# Tuning a nanobody against the Sodalis Rho-binding antiterminator

The target is the Rho-binding antiterminator from Sodalis.

Target sequence: MTMNEEYQPINCDDYDNLELACTRHWVLNLTLRNGETVTGAAREMLSRKRVEYLVIEQAGVSQDIRLDHIASFTHPELGTVVVSAE

Starting nanobody, numbered sequentially along the chain: QVQLVESGGGLVQAGGSLRLSCAASGLTDDLNGTAWFRRAPGKEREFVAAIRWVGGRTYYADSVKGRFTISRDHAKNTVSLQMNSLRPEDTAVYYCAAAEVFLLKKAPLPGLYDYWGQGTRVTVSA

The two are predicted to dock like this:
Amino acid sequence: MTMNEEYQPINCDDYDNLELACTRHWVLNLTLRNGETVTGAAREMLSRKRVEYLVIEQAGVSQDIRLDHIASFTHPELGTVVVSAE
Amino acid sequence: QVQLVESGGGLVQAGGSLRLSCAASGLTDDLNGTAWFRRAPGKEREFVAAIRWVGGRTYYADSVKGRFTISRDHAKNTVSLQMNSLRPEDTAVYYCAAAEVFLLKKAPLPGLYDYWGQGTRVTVSA
Repeated sequence: MTMNEEYQPINCDDYDNLELACTRHWVLNLTLRNGETVTGAAREMLSRKRVEYLVIEQAGVSQDIRLDHIASFTHPELGTVVVSAE
Repeated sequence: QVQLVESGGGLVQAGGSLRLSCAASGLTDDLNGTAWFRRAPGKEREFVAAIRWVGGRTYYADSVKGRFTISRDHAKNTVSLQMNSLRPEDTAVYYCAAAEVFLLKKAPLPGLYDYWGQGTRVTVSA
């Protein structure tokens, strides 16, 4: 699956669930649109150069993941959330 | 370099309304968030409201929720703060601030913001 270089905002409800995860310090299991999986603690939401990111921490290492590169995320309190475009 | 200029301050009676504007000029393409802070006499600078450029999501201090509305004006380089149901406790100098990198958890913190206006005075009389 080809990921789009041009940023596409995600659905506001999906954004709200990621924001909640950051507030509650949840560990999320992410499936990215390229098929890669990432597990880590949700730390922050950030915007830079008009692109939105989730900051995830795993094993003490942080990475910024574009919101539109996330296909789904899973947490026991949410179940699996499939990320859709705005 | 970005310059921010506030306007719209003044004297108003309790229960009244004011609309503040923040005009941004210069290299504004790199901004990702704009906020209002205020400083009352003898107090620390206090977060009021913020708006993210992407998606337009807004954030408010509890003390102003339901009374104040932050928005981007029709002109793309202007952010406004509509202040309704004003109280004497809202008396302060109001500052516009802007950040190149916007962090959700740091939105209430002055240190997030790279650029600051000179402020506009709001006085709410009983």

All structures and binding effects described here are computed predictions rather than measurements.

## CDR1 and CDR2 beside target residues 47 to 52

Problem: What's the binding verdict on arginine in place of the binder's Asn32?

Solution: Unfavorable, with much weaker predicted binding. Asn32, in CDR1, rests against target Ser47 and Arg48 and hydrogen-bonds to the backbone of target Arg50. The arginine candidate yields no reliable pose, perhaps because a long, positive side chain crowds this already basic stretch. The starting design remains the baseline, the best design so far, on which each candidate is built.

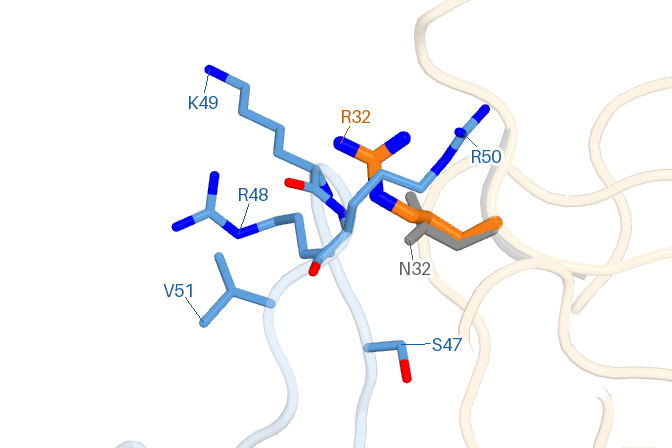
Arginine (orange) in place of Asn32 (gray), overlaid on the baseline pose beside target residues Ser47 to Val51 (blue). Each close-up shows one of several predicted models, with close polar atoms joined by dashes; only those that persist from model to model count as bonds in the text.

Problem: Would tryptophan in place of Asn32 strengthen the binder's grip?

Solution: No, the predicted grip weakens greatly, and the complex cannot be modelled with confidence. Tryptophan is uncharged, which suggests that bulk alone can upset the fit against target Ser47 and Arg48.

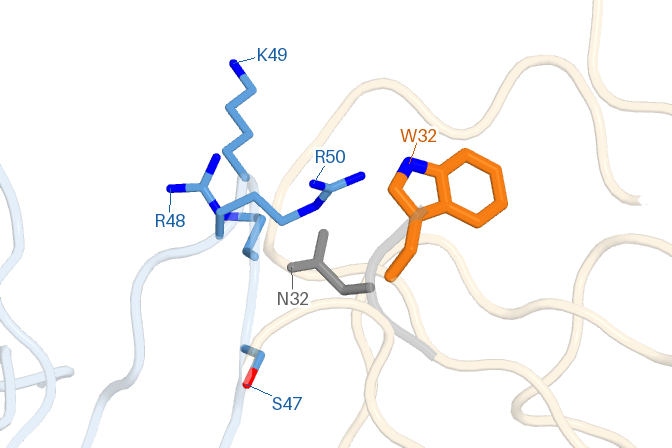
Tryptophan in place of Asn32, overlaid on the baseline pose beside target Ser47 to Arg50.

Problem: Consider serine in place of Gly55, in CDR2. Does it raise, lower or preserve binding?

Solution: It raises predicted binding greatly. Glycine has no steady contact, whereas serine lies against target Tyr15 and hydrogen-bonds to target Glu52 through both backbone and side chain. A small hydroxyl donor plausibly suits that carboxylate. Nearby, binder Val54 gains contact with target Tyr7, and binder Arg52 trades its salt bridge to target Glu52 for contacts with target Met45. This candidate becomes the baseline.

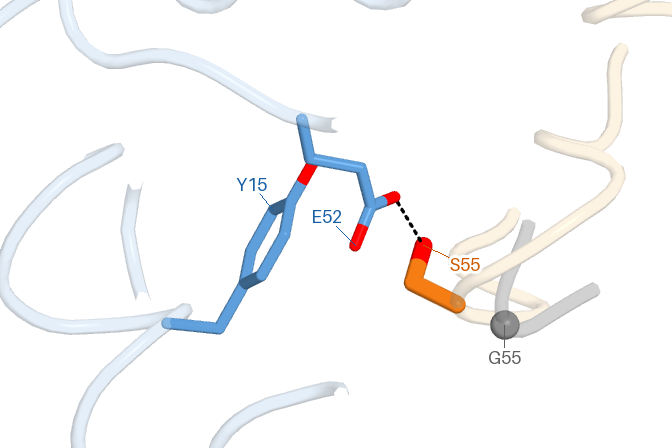
Serine in place of Gly55, with target Tyr15 and Glu52.

Problem: With Ser55 in the binder, what's the binding outcome of arginine in place of Asn32?

Solution: A large predicted reduction, again without a dependable pose. The gain in CDR2 apparently cannot make up for disturbing asparagine's fit against the target backbone.

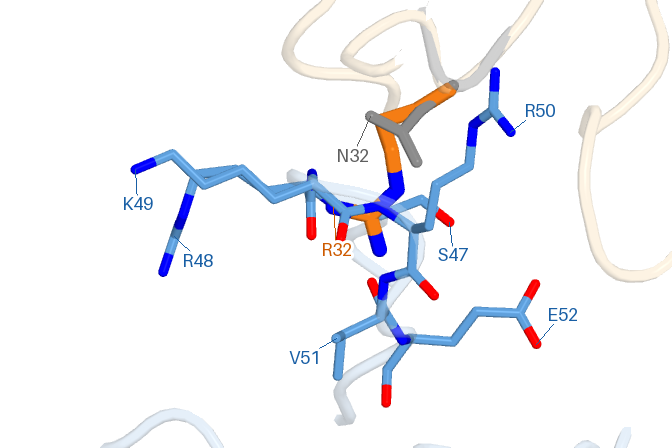
Arginine in place of Asn32, overlaid on the baseline pose beside target Ser47 to Glu52.

## Backbone contacts from CDR3 and CDR1

Problem: How does leucine in place of Phe102, in CDR3, affect recognition of the target?

Solution: Predicted recognition suffers badly. Phe102 forms a backbone-to-backbone hydrogen bond with target Ser47, and with leucine no trustworthy pose emerges. Leucine has the same backbone groups, so that bond alone does not explain the loss.

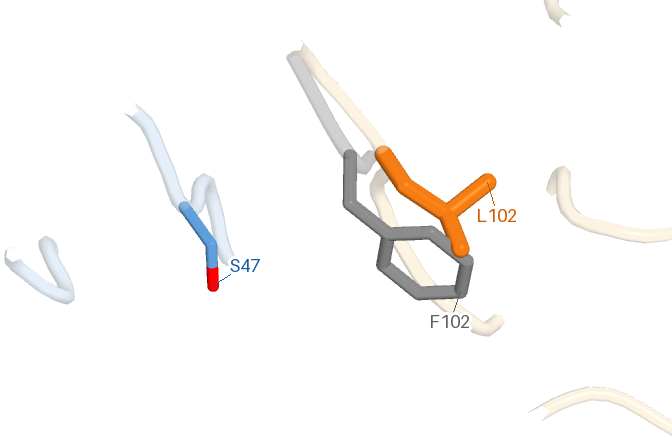
Leucine in place of Phe102, overlaid on the baseline pose beside target Ser47.

Problem: Where does the candidate with tyrosine in place of Asp29, in CDR1, stand relative to the baseline?

Solution: About level in predicted binding. Both residues hydrogen-bond to target Arg50 through their own backbone, which may be why the side chain matters little. The baseline keeps Asp29.

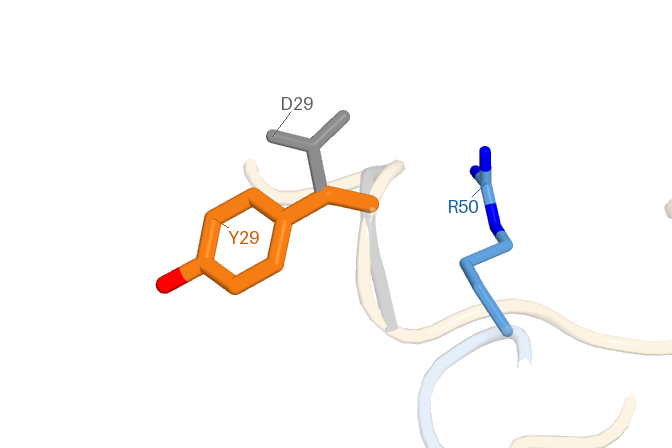
Tyrosine in place of Asp29, with target Arg50.

Problem: What's the binding verdict on histidine in place of the binder's Phe102?

Solution: Unfavorable, with far weaker computed binding. The pose is too uncertain to show whether the backbone bond to target Ser47 survives. Phenylalanine's large, nonpolar ring may support the shape of CDR3 in a way that neither leucine nor a smaller, polar ring can.

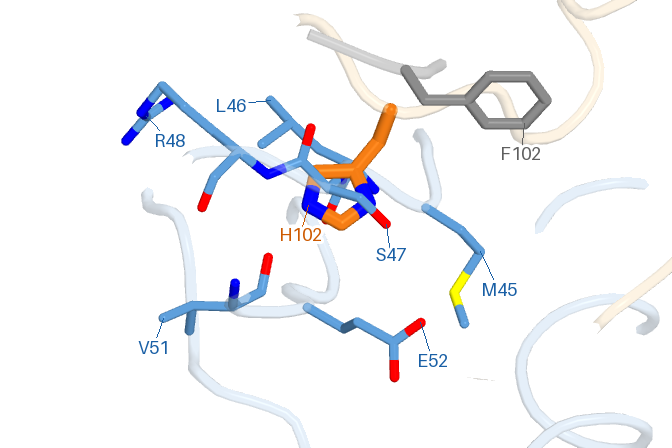
Histidine in place of Phe102, overlaid on the baseline pose near target Met45 to Arg48.

## CDR2 across the target's helix, strands and loop

Problem: Would asparagine in place of Tyr59 strengthen the binder's grip?

Solution: No, the modelled grip is much weaker. Tyr59 leans on Glu19 in the target's helix and hydrogen-bonds to it, while asparagine, probably too short to reach, makes no lasting contact. Although binder Asn32 gains contact with target Lys49, binder Leu104 loses contacts with target Glu19 and Glu44, and binder Asp29 loses its bond to target Arg50.

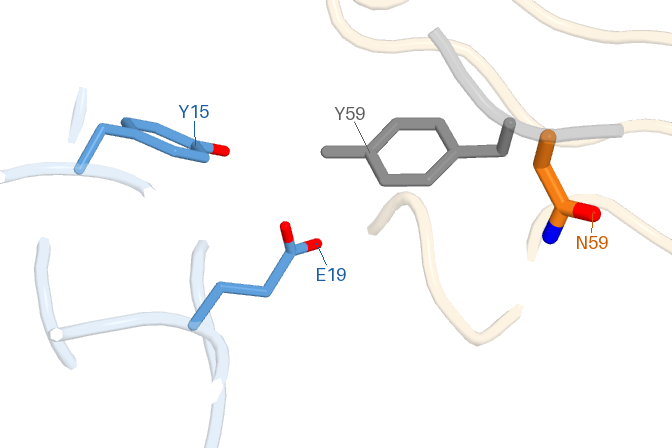
Asparagine in place of Tyr59, with target Tyr15 and Glu19.

Problem: Consider glutamine in place of the binder's Arg52. Does it raise, lower or preserve binding?

Solution: It lowers predicted binding sharply. Arginine lies against target Tyr15 and Met45, hydrogen-bonding to the target's Tyr15, Ser47 and Met45 backbone. Glutamine bonds to target Ser47 and Glu52. Meanwhile, binder Ser55 loses its Tyr15 contact and its side-chain bond to Glu52, and binder Asp29 releases target Arg50. One possibility is that glutamine competes with Ser55 for the same carboxylate.

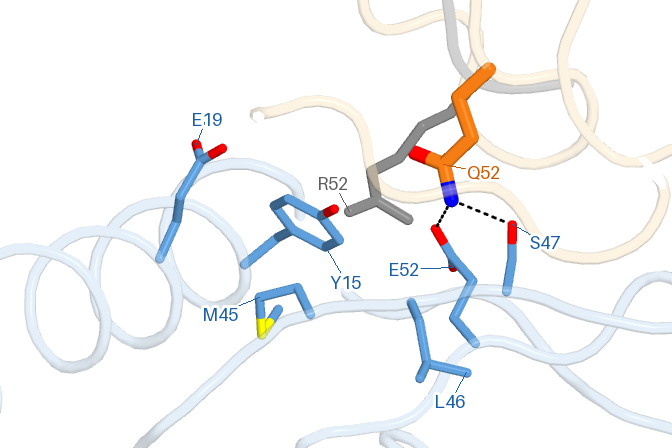
Glutamine in place of Arg52, with target Tyr15, Met45, Ser47 and Glu52.

Problem: What's the binding outcome of glutamate in place of the binder's Trp53?

Solution: No meaningful shift is predicted. Both side chains lie against target Arg50, and glutamate adds a salt bridge. That attraction may only offset the loss of a broad ring and the cost of stripping water from the charges. Trp53 stays.

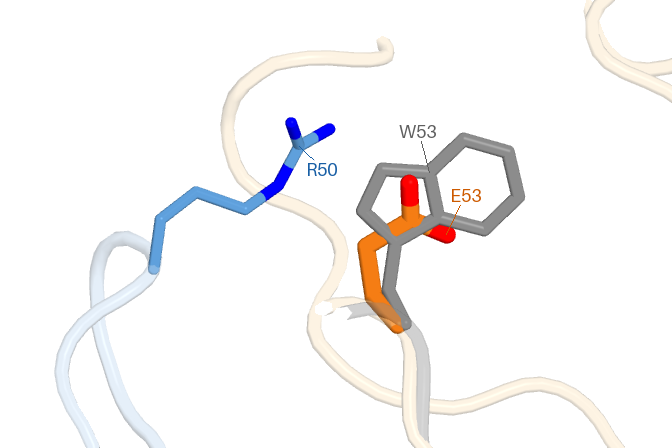
Glutamate in place of Trp53, with target Arg50.

## CDR3 along target Glu44 and Met45

Problem: What does serine in place of the binder's Lys105 do to recognition?

Solution: Predicted recognition improves. Lysine touches target Cys22 and Glu44 and hydrogen-bonds to the backbones of target Cys22 and Arg43. Serine gives these up, keeps the bond from its own backbone to Glu44, and adds a side-chain bond to that residue. A short donor may engage the carboxylate with less loss of flexibility. Ser105 joins Ser55 in the baseline.

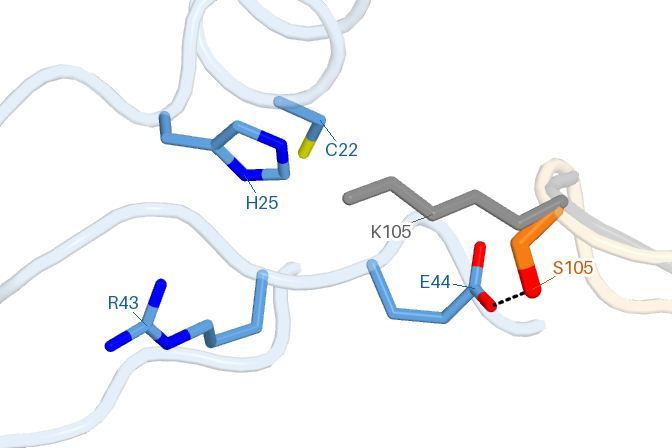
Serine in place of Lys105, with target Cys22, Arg43 and Glu44.

Problem: Where does aspartate in place of Leu104 leave the binder relative to the baseline?

Solution: Roughly level in computed binding. Backbone bonds to target Glu44 and Met45 persist, as does packing against Met45. Aspartate gains a hydrogen bond to target Tyr15 but puts a like charge near target Glu19, which leucine rests against. Binder Arg52 also shifts from target Met45 to Glu52. Gains and losses may cancel, and Leu104 stays.

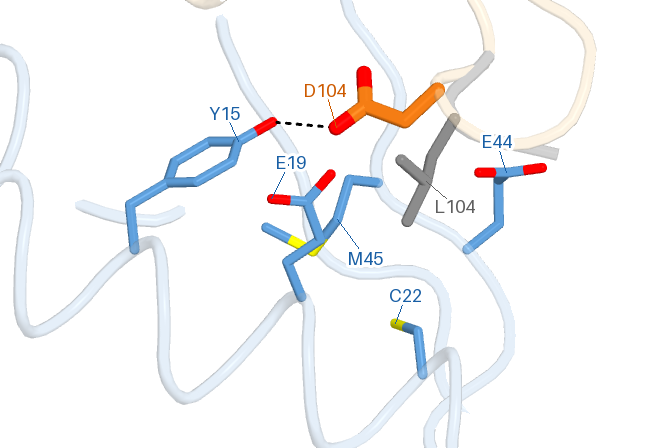
Aspartate in place of Leu104, with target Tyr15, Glu19, Glu44 and Met45.

## CDR2 between target Tyr15 and Glu52

Problem: What's the binding verdict on glycine in place of the binder's Ser55?

Solution: Unfavorable, with weaker predicted binding. Glycine loses serine's contacts with target Tyr15 and Glu52 and only grazes target Glu86. Binder Arg52 regains its salt bridge to Glu52 but lets go of target Met45 and Ser47. This reversal supports serine's value here.

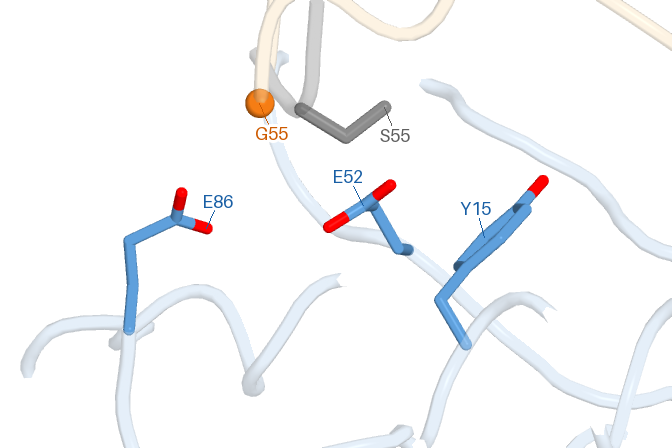
Glycine in place of Ser55, with target Tyr15, Glu52 and Glu86.

Problem: Would leucine in place of Arg52 strengthen the binder's grip?

Solution: Yes, predicted binding strengthens. Yet leucine gives up arginine's hydrogen bonds and merely brushes target Tyr15 and Glu52. Binder Ser55 also loses its Tyr15 contact and its backbone bond to Glu52, so the contacts do not explain the gain. Unlike glutamine, leucine leaves serine's side-chain bond intact, and it may avoid the cost of partly burying a polar group. Leu52 enters the baseline.

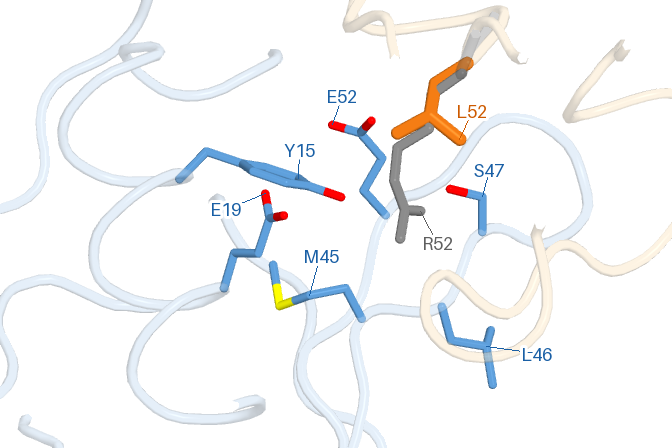
Leucine in place of Arg52, with target Tyr15, Met45, Ser47 and Glu52.

## CDR3 and CDR1 along target residues 43 to 50

Problem: Consider asparagine in place of the binder's Phe102. Does binding rise, fall or hold?

Solution: Predicted binding falls steeply. Where phenylalanine pairs its backbone with target Ser47, asparagine leaves the binder without a credible placement. This fits the inference that the loop needs a large, nonpolar ring.

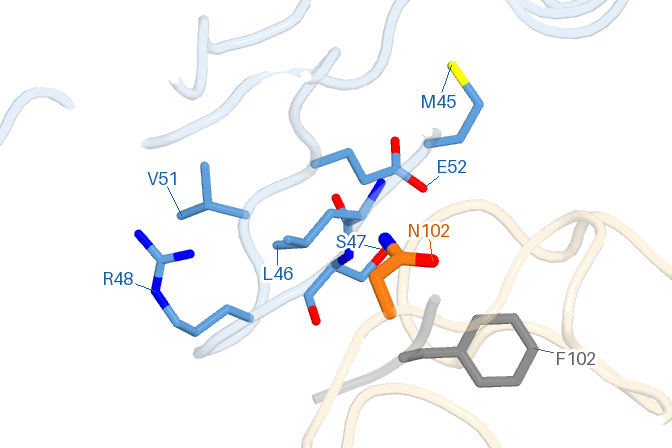
Asparagine in place of Phe102, overlaid on the baseline pose near target Met45 to Arg48.

Problem: With Leu52 and Ser105 now in the binder, what's the outcome of arginine in place of Asn32?

Solution: A large reduction in expected binding. Asparagine still fits against target Ser47, Arg48 and Arg50, and arginine again gives no reliable complex. The same result on different baselines suggests a local mismatch.

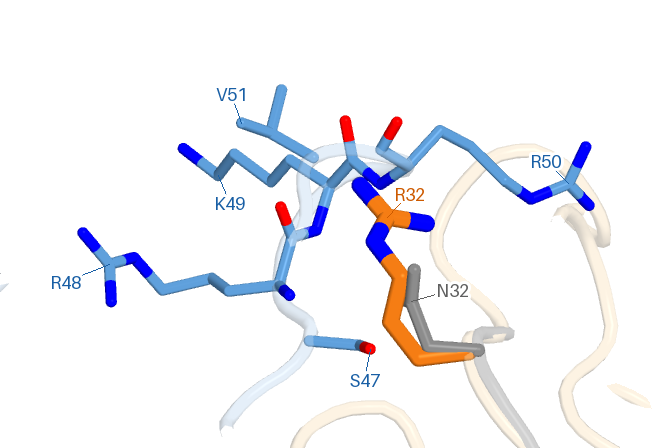
Arginine in place of Asn32, overlaid on the baseline pose beside target Ser47 to Val51.

Problem: How does glutamate in place of the binder's Asn32 affect recognition?

Solution: Modelled recognition suffers, though less severely than with arginine. Glutamate retains asparagine's contacts, touches target Lys49 and hydrogen-bonds to its backbone, but forms no salt bridge. The added contacts do not account for the decline. Like arginine and tryptophan, glutamate may simply be too large for a comfortable fit.

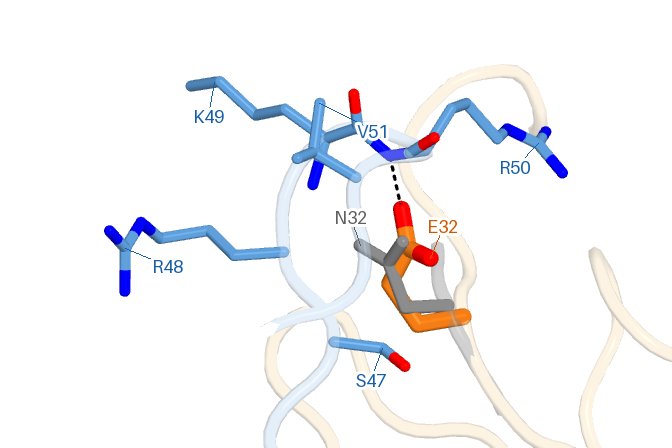
Glutamate in place of Asn32, with target Ser47 to Val51.

Problem: Where does a binder with asparagine in place of Ser105 stand relative to the baseline?

Solution: Behind it in predicted binding. Asparagine preserves the hydrogen bonding to target Glu44, presses against that residue and reaches the backbone of target Arg43. The contacts offer no clear cause, although lysine and asparagine both trailing serine suggests that small size helps.

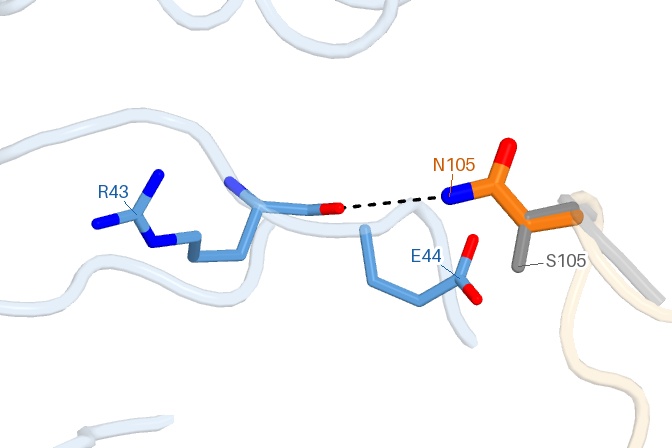
Asparagine in place of Ser105, with target Arg43 and Glu44.

Problem: What's the binding verdict on phenylalanine in place of the binder's Leu103?

Solution: Indifferent, with no real change predicted. Either side chain lies across target Glu44 and Leu46, so leucine probably supplies enough nonpolar surface already. Leu103 stays.

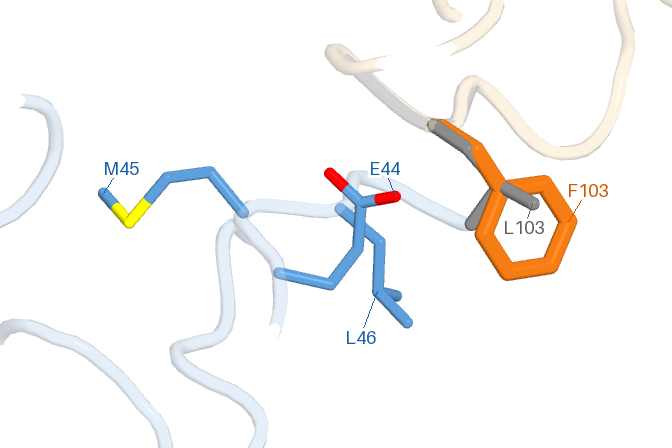
Phenylalanine in place of Leu103, with target Glu44, Met45 and Leu46.

## The whole interface

The best design carries leucine in place of Arg52, serine in place of Gly55 and serine in place of Lys105. Its interface is confidently modelled, and its predicted binding is far better than that of the starting nanobody.

Final sequence: QVQLVESGGGLVQAGGSLRLSCAASGLTDDLNGTAWFRRAPGKEREFVAAILWVSGRTYYADSVKGRFTISRDHAKNTVSLQMNSLRPEDTAVYYCAAAEVFLLSKAPLPGLYDYWGQGTRVTVSA

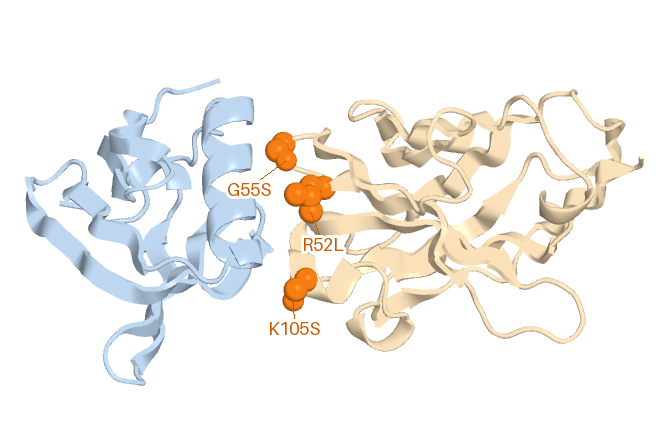
The final complex, with the target pale blue, the binder pale orange and the side chains that differ from the start as orange spheres.

The predictions favor a binder that follows target residues 44 to 50 with backbone hydrogen bonds, from CDR3 to Glu44, Met45 and Ser47, and from CDR1 to Arg50. Along this stretch they prefer a compact asparagine at binder position 32, phenylalanine at 102 and a small hydroxyl at 105 facing target Glu44.

In CDR2, they favor serine at 55 to bond with target Glu52, tyrosine at 59 to reach target Glu19, and nonpolar leucine at 52 over arginine or glutamine. Binder Arg57 forms salt bridges with target Asp16 and Glu19, although no candidate tests its importance. Binder positions 29, 53, 103 and 104 each tolerate the one alternative tried.

The predictions argue against larger side chains at binder position 32, replacing the phenyl ring at 102, shortening 59 to asparagine, or placing glutamine at 52. At 52 and 105, they favor the more compact side chains tried, even though these make fewer contacts with the target.